# A minibinder against nascent polypeptide-associated complex protein

The target was the nascent polypeptide-associated complex protein from Desulfurococcaceae, possibly a single domain of it. Its site combined an exposed β-strand edge with a largely hydrophobic surface formed by a helix and the neighboring sheet.

Target sequence: MFSMSPRELKRMLKKMGIDVEEYSDVDRVEIFLKNKKLVITSPQVVAFKTGGQVAFQISGVVREEEASAQPAPQQPVAEEVKISEEDIRFVMEQTGVSYEEARKALVNSKGDIIQAILAIKSAKG

Starting binder, 94 residues: GLRPYAKGYQAKNGFYVILQVLEPPPGMTEAQRREVERLQRESERLLREIGLDVDNPIELASPEGPGKFPSPEAMIVFLRFRVEWLKSILRAQQ

Predicted structure:
């Protein structure tokens, strides 16, 4: 029969600009729903990269956890949200505020650059 | 806004499969459309054979939206890979 192997299909995809990566060391996948969280531990994850866009196919055994007081799939309010130096500089450039003020605004806005800029501008207006 | 991004399918035993929603590229021939439809039906058949509830997926949304392909040929090869991937899951349930 003429069924192609997965290895041949991955090679064809790569020639077409789609890299297929299989991740073997993913600890877990978490899916945040309105009232609960689904957790898949030790999942099989396949990623597809198409011009900078990433897509996934995931399989594994899931368990439900009740939604905690945590918000939707954003990190809770810790003093350390993932904020890059580039984000801070951009906020500084757009608002004219100091490095610390830009960083604080980004932390308070959970890394949302537009929200941080708007918050600074509304406080100064 | 948010656009359809992925569907999660669950089996009664707690097994899950998550697949990205796909947007067909423009310029498909009738033969290519038929092949895409065949592969999508085969994927659905495999999901059901694995024991997944195809009729009640969890729908996930993202500002990026569905997966996109540079050509109809690329989508067809991707769907063939998906079918083979689903077959490997089914075999692992032995």
């Amino acid at each position: 029969m003429f069924s192609m192997s997965p290895r041949e299909l991955k090679r064809m995809l790569k020639k077409m600009g789609i890299d297929v990566e299989e991740y073997s060391d993913v600890d877990r996948v978490e899916i945040f729903l309105k009232n609960k969280k689904l957790v898949i531990t030790s999942p099989q994850v396949v990623a597809f990269k198409t011009g900078g866009q990433v897509a996934f196919q995931i399989s594994g055994v899931v368990r439900e956890e009740e939604a905690s007081a945590q918000p939707a799939p954003q990190q809770p309010v810790a003093e350390e949200v993932k904020i890059s130096e580039e984000d801070i500089r951009f906020v500084m450039e757009q608002t004219g505020v100091s490095y610390e003020e830009a960083r604080k605004a980004l932390v308070n806005s959970k890394g949302d650059i537009i929200q941080a800029i708007l918050a600074i501008k509304s406080a100064k207006g | 806004g948010l656009r359809p991004y992925a569907k999660g399918y669950q089996a009664k035993n707690g097994f899950y499969v998550i697949l990205q929603v796909l947007e067909p590229p423009p310029g498909m021939t009738e033969a290519q459309r038929r092949e895409v439809e065949r592969l999508q039906r085969e994927s659905e058949r495999l999901l059901r054979e694995i024991g997944l509830d195809v009729d009640n997926p969890i729908e996930l949304a993202s500002p990026e939206g569905p997966g996109k392909f540079p050509s109809p040929e690329a989508m067809i090869v991707f769907l063939r890979f998906r079918v083979e991937w689903l077959k490997s899951i089914l075999r692992a349930q032995q």

All structures and binding outcomes here were computed predictions, and none was measured experimentally.

In the starting model, the binder's second strand paired with the target's edge, with binder G14, Y16 and I18 making backbone hydrogen bonds to target V62, G60 and I58, respectively. The binder's second helix laid V77, F78, F81 and W85 across the hydrophobic surface. Each design was made from and compared with the baseline, the best design up to that point, initially the starting binder.

## The second helix and the paired strand

The first design combined F69M and E84V. Binder F69, in a loop, rested on target I18, while E84 on the second helix only grazed target S3, M4, P6 and L9. Predicted binding was about the same, and neither mutation was kept. M69 still met target I18 and V84 settled against target P6 and L9, but binder F81 lost target L13. The gain and loss may have offset each other.

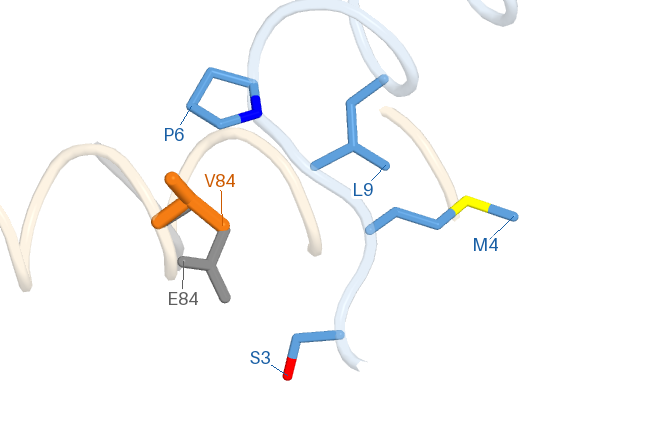
Binder E84V beside target S3, M4, P6 and L9, with the old side chain in gray, the new one in orange and target residues in blue. These views use one predicted model apiece and draw its polar contacts as dashes; a bond that most other predictions lack is treated as absent in the text.

V17S changed a second-strand valine that lay at the fringe of target I58 and S59. It was expected to reduce affinity and was dropped. The serine hydrogen-bonded to target S59, but binder I58 lost its contact with target L33. Valine favors β structure more than serine does, so its value may have lain in steadying the paired strand.

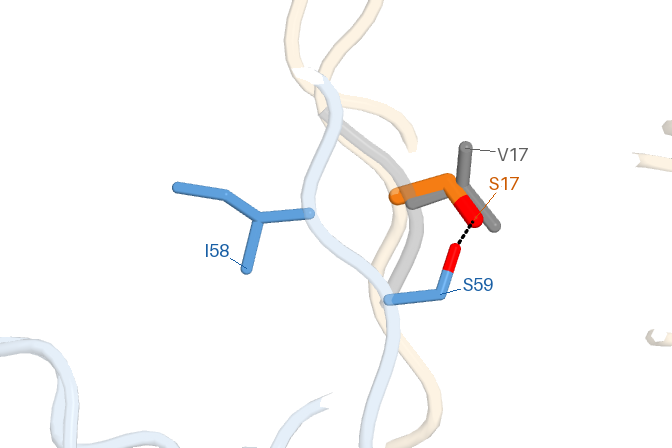
Binder V17S near target I58 and S59.

V17F came together with I18L. Binder V17 had only marginal contact, whereas binder I18 pressed against target I31 and I58 and shared a backbone hydrogen bond with the latter. This was a poorer predicted binder, and the baseline stood. The complex could not be modelled reliably, leaving no contacts to interpret. Losing two adjacent β-branched residues may have unsettled the strand, but neither mutation could be blamed alone.

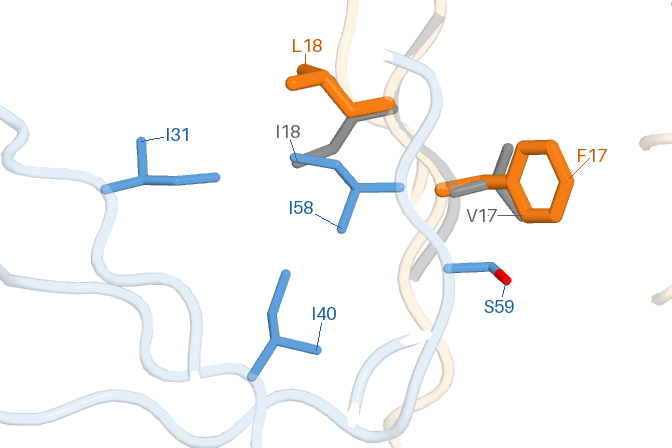
Binder V17F and I18L with target I31, I40, I58 and S59.

F81M replaced a second-helix ring that reached P6, L9, K10 and L13 on the target's helix and V20, V46 and F48 on its strands. The mutation was expected to reduce affinity and was set aside. No dependable binding arrangement emerged. A flexible methionine probably could not bridge helix and sheet as the broad, rigid ring had.

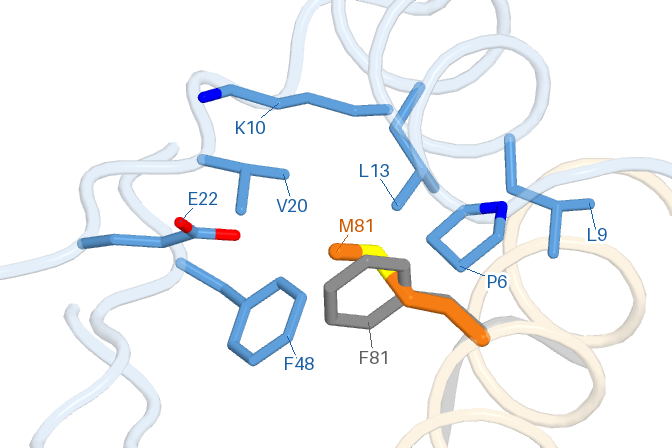
Binder F81M among target P6, L9, K10, L13, V20 and F48.

## The binder's sheet

Q20P altered a second-strand glutamine that lay against target A55. The result was a far better predicted binder and became the baseline. P20 touched target A55, F56 and Q57, although binder R82 gave up its hydrogen bond to target Q57. Proline often disrupts strands, but here, just beyond the paired stretch, its ring plausibly fixed a useful backbone shape while adding compact nonpolar contact.

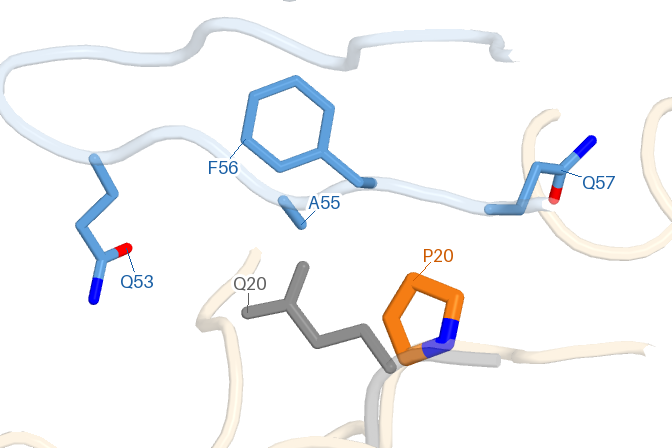
Binder Q20P beside target Q53, A55, F56 and Q57.

On the third strand, L60I changed a leucine in contact with target I31. Expected affinity hardly moved, so leucine stayed. I60 had no consistent partner on the target. Elsewhere, binder Y5 and E64 hydrogen-bonded to the backbone of target V54, and that glutamate also met target Q53, perhaps compensating for the loss.

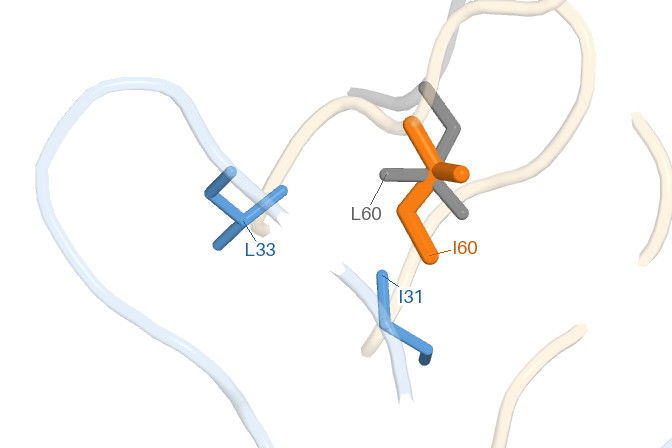
Binder L60I with target I31 and L33.

G14V added a side chain where the second strand's backbone hydrogen-bonded to target V62. It gave a poorer predicted binder and was not retained. The hydrogen bond survived, so the contacts did not explain the result. One possibility was that a β-branched residue fitted the local backbone badly.

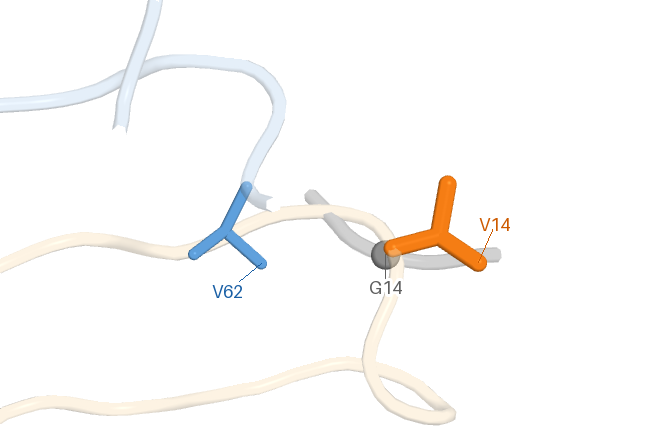
Binder G14V next to target V62.

## The hydrophobic face and its surroundings

L19D and A74V were made together. Binder L19, on the second strand, leaned on target Q57, and A74, on the second helix, touched target M16. The pair was expected to reduce affinity and was discarded. V74 reached target I18 as well as M16, but D19 only skimmed target F56 and Q57. Binder F81 also lost target L13, and W85 lost target S59. Either a short, charged residue in the strand or extra bulk under the helix could have loosened the fit.

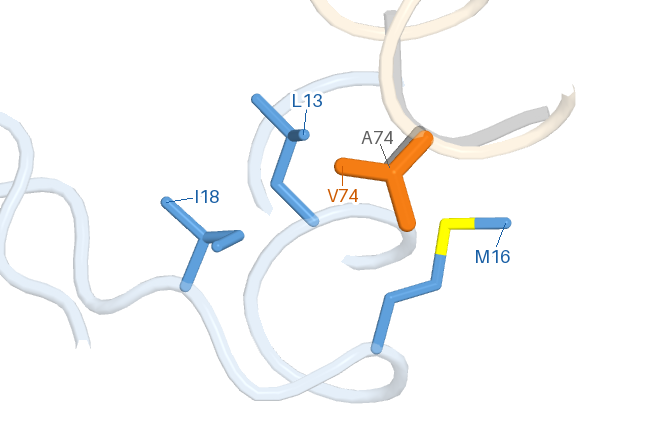
Binder A74V near target L13, M16 and I18.

The next design paired L19Y, at the leucine resting on target Q57, with F81I, at the ring spanning the target's helix and sheet. It was a far poorer predicted binder, and both mutations were dropped. Y19 made little contact, while I81 kept target L9, K10 and L13 but lost P6, V20, V46 and F48. Binder F78 picked up target L13, but F15 lost target S59 and W85 lost target I58. Isoleucine seemed too short to reach the sheet, though the tyrosine may have shared responsibility.

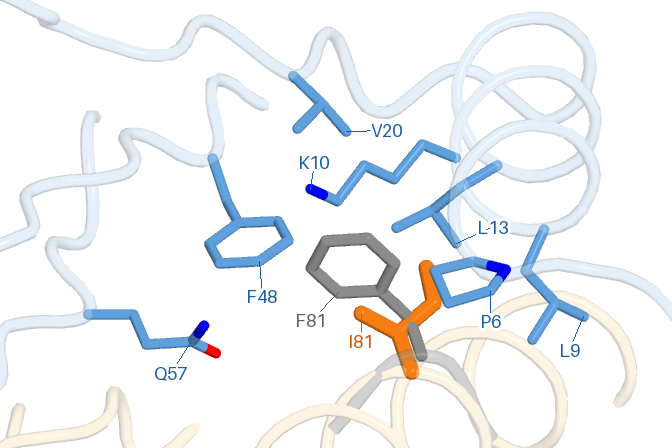
Binder F81I among target P6, L9, K10, L13, V20 and F48.

E73W and F81W put two tryptophans on the second helix, where E73 had just brushed target M16 and F81 had filled the space between target helix and sheet. Together they were expected to reduce affinity, so the baseline remained. W73 lay against target M16, and W81 held target P6, L9, K10, V20 and V46 but lost L13 and F48. Binder F78 gained target L13, and the backbones of binder P66 and K68 hydrogen-bonded to target Q53 and T50. The larger ring may have shifted the helix, although its effect was not isolated.

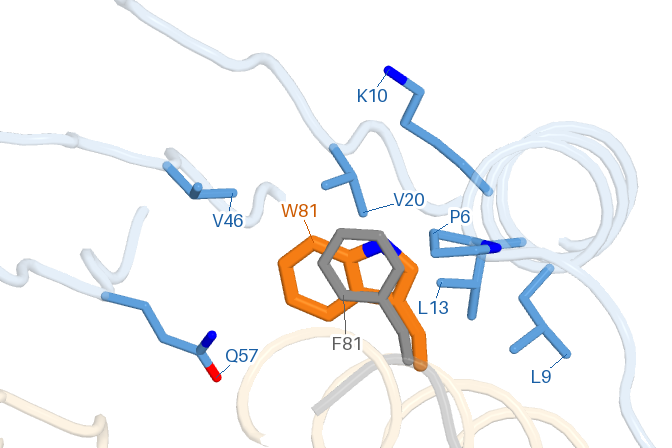
Binder F81W among target P6, L9, K10, L13, V20 and V46.

A61Y enlarged a third-strand residue that had no lasting contact with the target. Predicted binding was essentially unchanged, and alanine was retained. The tyrosine found no stable partner either, presumably because the position lay outside the interface.

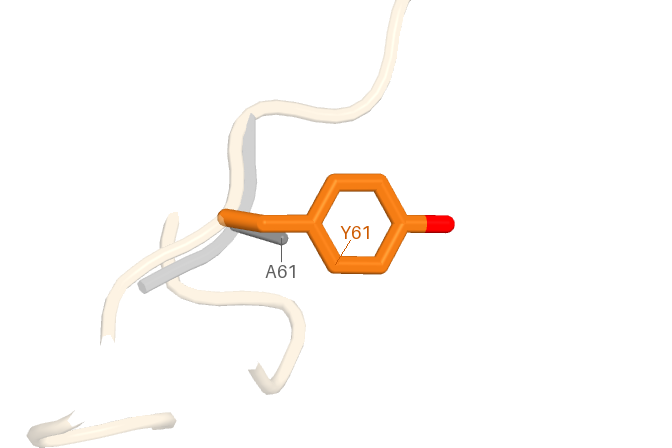
Binder A61Y, with no target residue close enough to be drawn.

V77I lengthened a second-helix side chain nestled among target L9, M12, L13 and M16. The design was a comparable predicted binder and was not adopted. Isoleucine touched the same residues, suggesting that this nonpolar patch had room for another carbon but gained little from it.

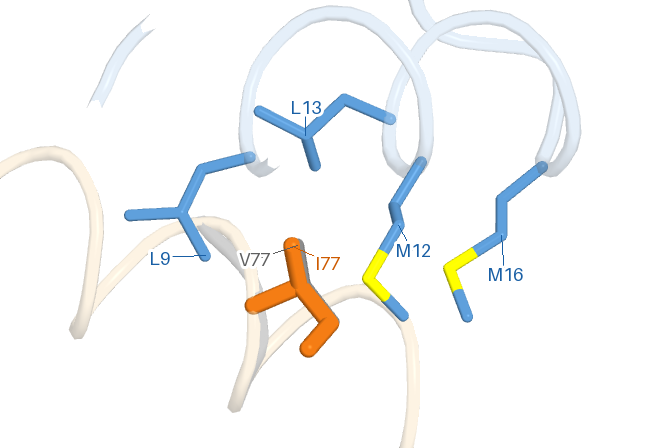
Binder V77I against target L9, M12, L13 and M16.

## The strand edge and the binder's loop

G14M returned to the glycine whose backbone bonded to target V62. Expected affinity stayed level, and glycine remained. M14 kept the bond and added side-chain contact with target V62. Binder Y5 and E64 hydrogen-bonded to the backbone of target V54, and the glutamate met target Q53, while binder F15 lost target S59. Set beside G14V, this suggested that the position tolerated an unbranched side chain more readily than a β-branched one.

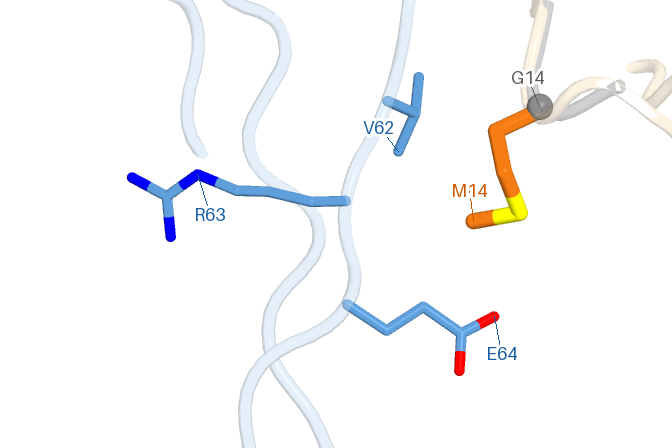
Binder G14M near target V62, R63 and E64.

Y16A trimmed a second-strand tyrosine that, in the baseline, touched target L38 and V62 and paired through its backbone with target G60. The mutation was expected to enhance affinity and joined Q20P in the baseline. Alanine preserved the backbone bond and the V62 contact while giving up L38. The contacts alone did not explain the gain, but a smaller side chain may have let the strands sit together with less crowding.

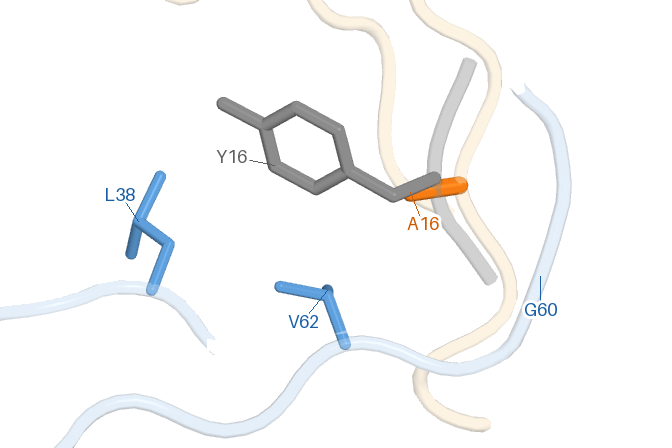
Binder Y16A with target L38, G60 and V62.

Q10R and G67F changed separate regions. Binder Q10, on the first strand, touched target V62, and loop residue G67 scarcely reached target Q53. The combination was a better predicted binder, and both mutations entered the baseline. R10 kept target V62 and formed a salt bridge with target E64, despite lying near the positive charge of target K36. F67 spread across target I18, F48, T50, Q53 and A55. Binder I18 also regained target I31, while W85 lost target V46. The charge pair and the newly covered surface were both plausible contributors, and their effects were not separated.

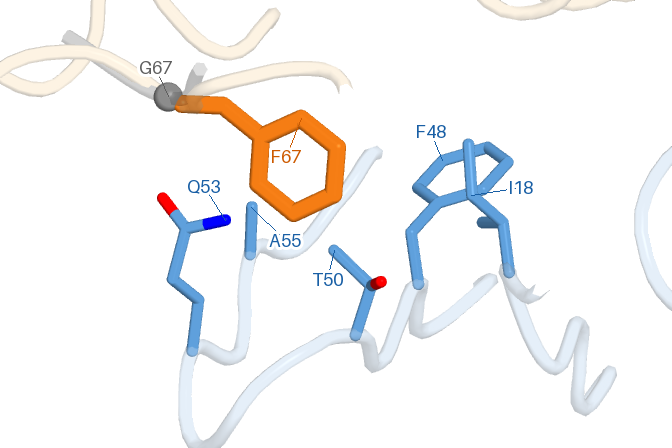
Binder G67F among target I18, F48, T50, Q53 and A55.

## Around the target's edge strand

F15Q replaced a second-strand ring lying over target S59 and G60. It made little difference to predicted affinity and was not carried forward. Glutamine hydrogen-bonded to the backbone of target G60, and binder I89 came into contact with target S59. This fairly polar spot appeared to accept either ring contact or hydrogen bonding.

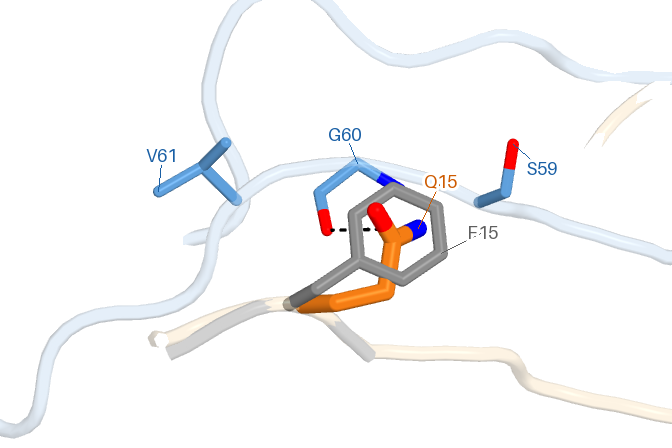
Binder F15Q beside target S59, G60 and V61.

K68L was combined with W85T. The backbone of binder loop residue K68 hydrogen-bonded to target Q53, while W85 on the second helix covered target Q44, Q57, I58 and S59. The design was about as good a predicted binder as the baseline, which was retained. L68 kept the bond and also leaned against Q53, and T85 exchanged the broad ring contact for a hydrogen bond to target Q57. Either the tryptophan mattered less than its footprint implied, or the new interactions made up for it.

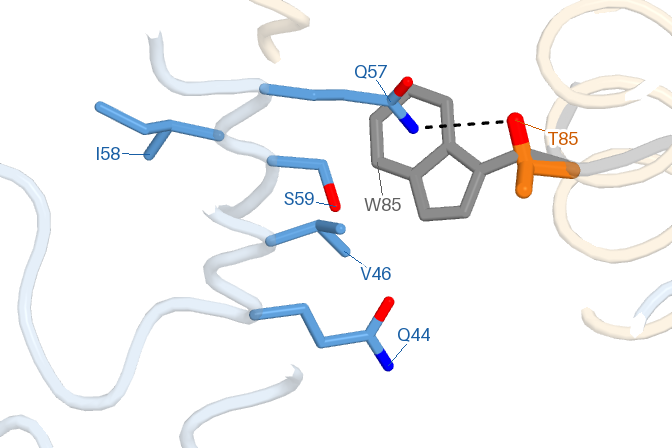
Binder W85T with target Q44, V46, Q57, I58 and S59.

A16V added bulk to the alanine that paired with target G60 and touched target V62. No appreciable change in affinity was expected, and alanine stayed. Valine maintained both interactions and also reached target I40. With alanine and valine performing alike and tyrosine less well, the position seemed to prefer a compact side chain.

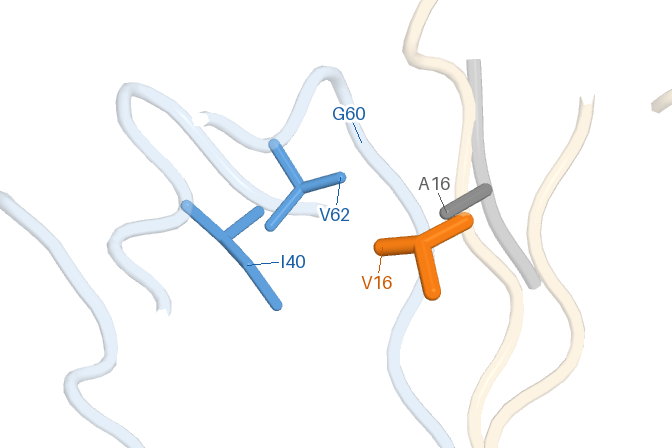
Binder A16V near target I40, G60 and V62.

## The whole interface

The best design carried Q10R, Y16A, Q20P and G67F. It was a far better predicted binder than the start, and its interface was modelled with confidence.

Final sequence: GLRPYAKGYRAKNGFAVILPVLEPPPGMTEAQRREVERLQRESERLLREIGLDVDNPIELASPEGPFKFPSPEAMIVFLRFRVEWLKSILRAQQ

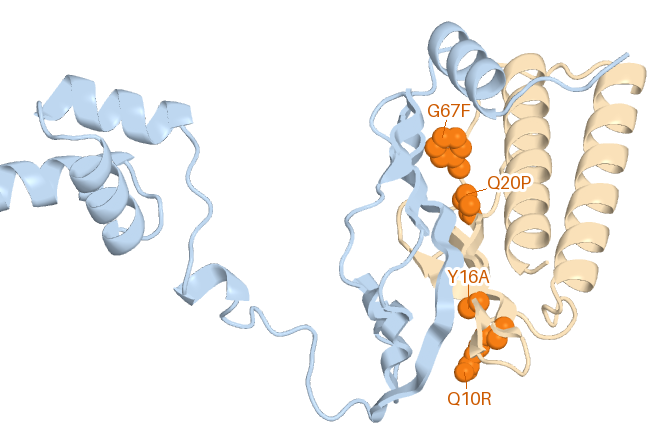
The whole final complex, with the target in pale blue, the binder in pale orange and side chains that differ from the start as orange spheres.

The predictions favored a binder strand paired with target I58, G60 and V62 through the backbones of binder positions 18, 16 and 14. That strand did best with glycine or an unbranched methionine at 14, a small nonpolar residue at 16, and β-branched V17 and I18 left in place. Proline at 20, against target A55 and F56, gave the largest predicted gain.

On the second helix, the predictions favored phenylalanine at 81 to span the target's helix and sheet, with valine or isoleucine at 77. Arginine at 10, near target E64, and phenylalanine at 67, over the patch around target F48, were favored as a pair. Binder positions 15, 60 and 61 tolerated the substitutions tried, as did 68, 69, 84 and 85 in paired mutations.

The predictions argued against valine at binder position 14, serine at 17 and methionine at 81. Every other design that replaced binder F81, I18 or L19 also fared worse, though always with a second mutation present. Extra contacts alone were a poor guide, and were best not sought at the expense of the strand's fit or the reach of F81.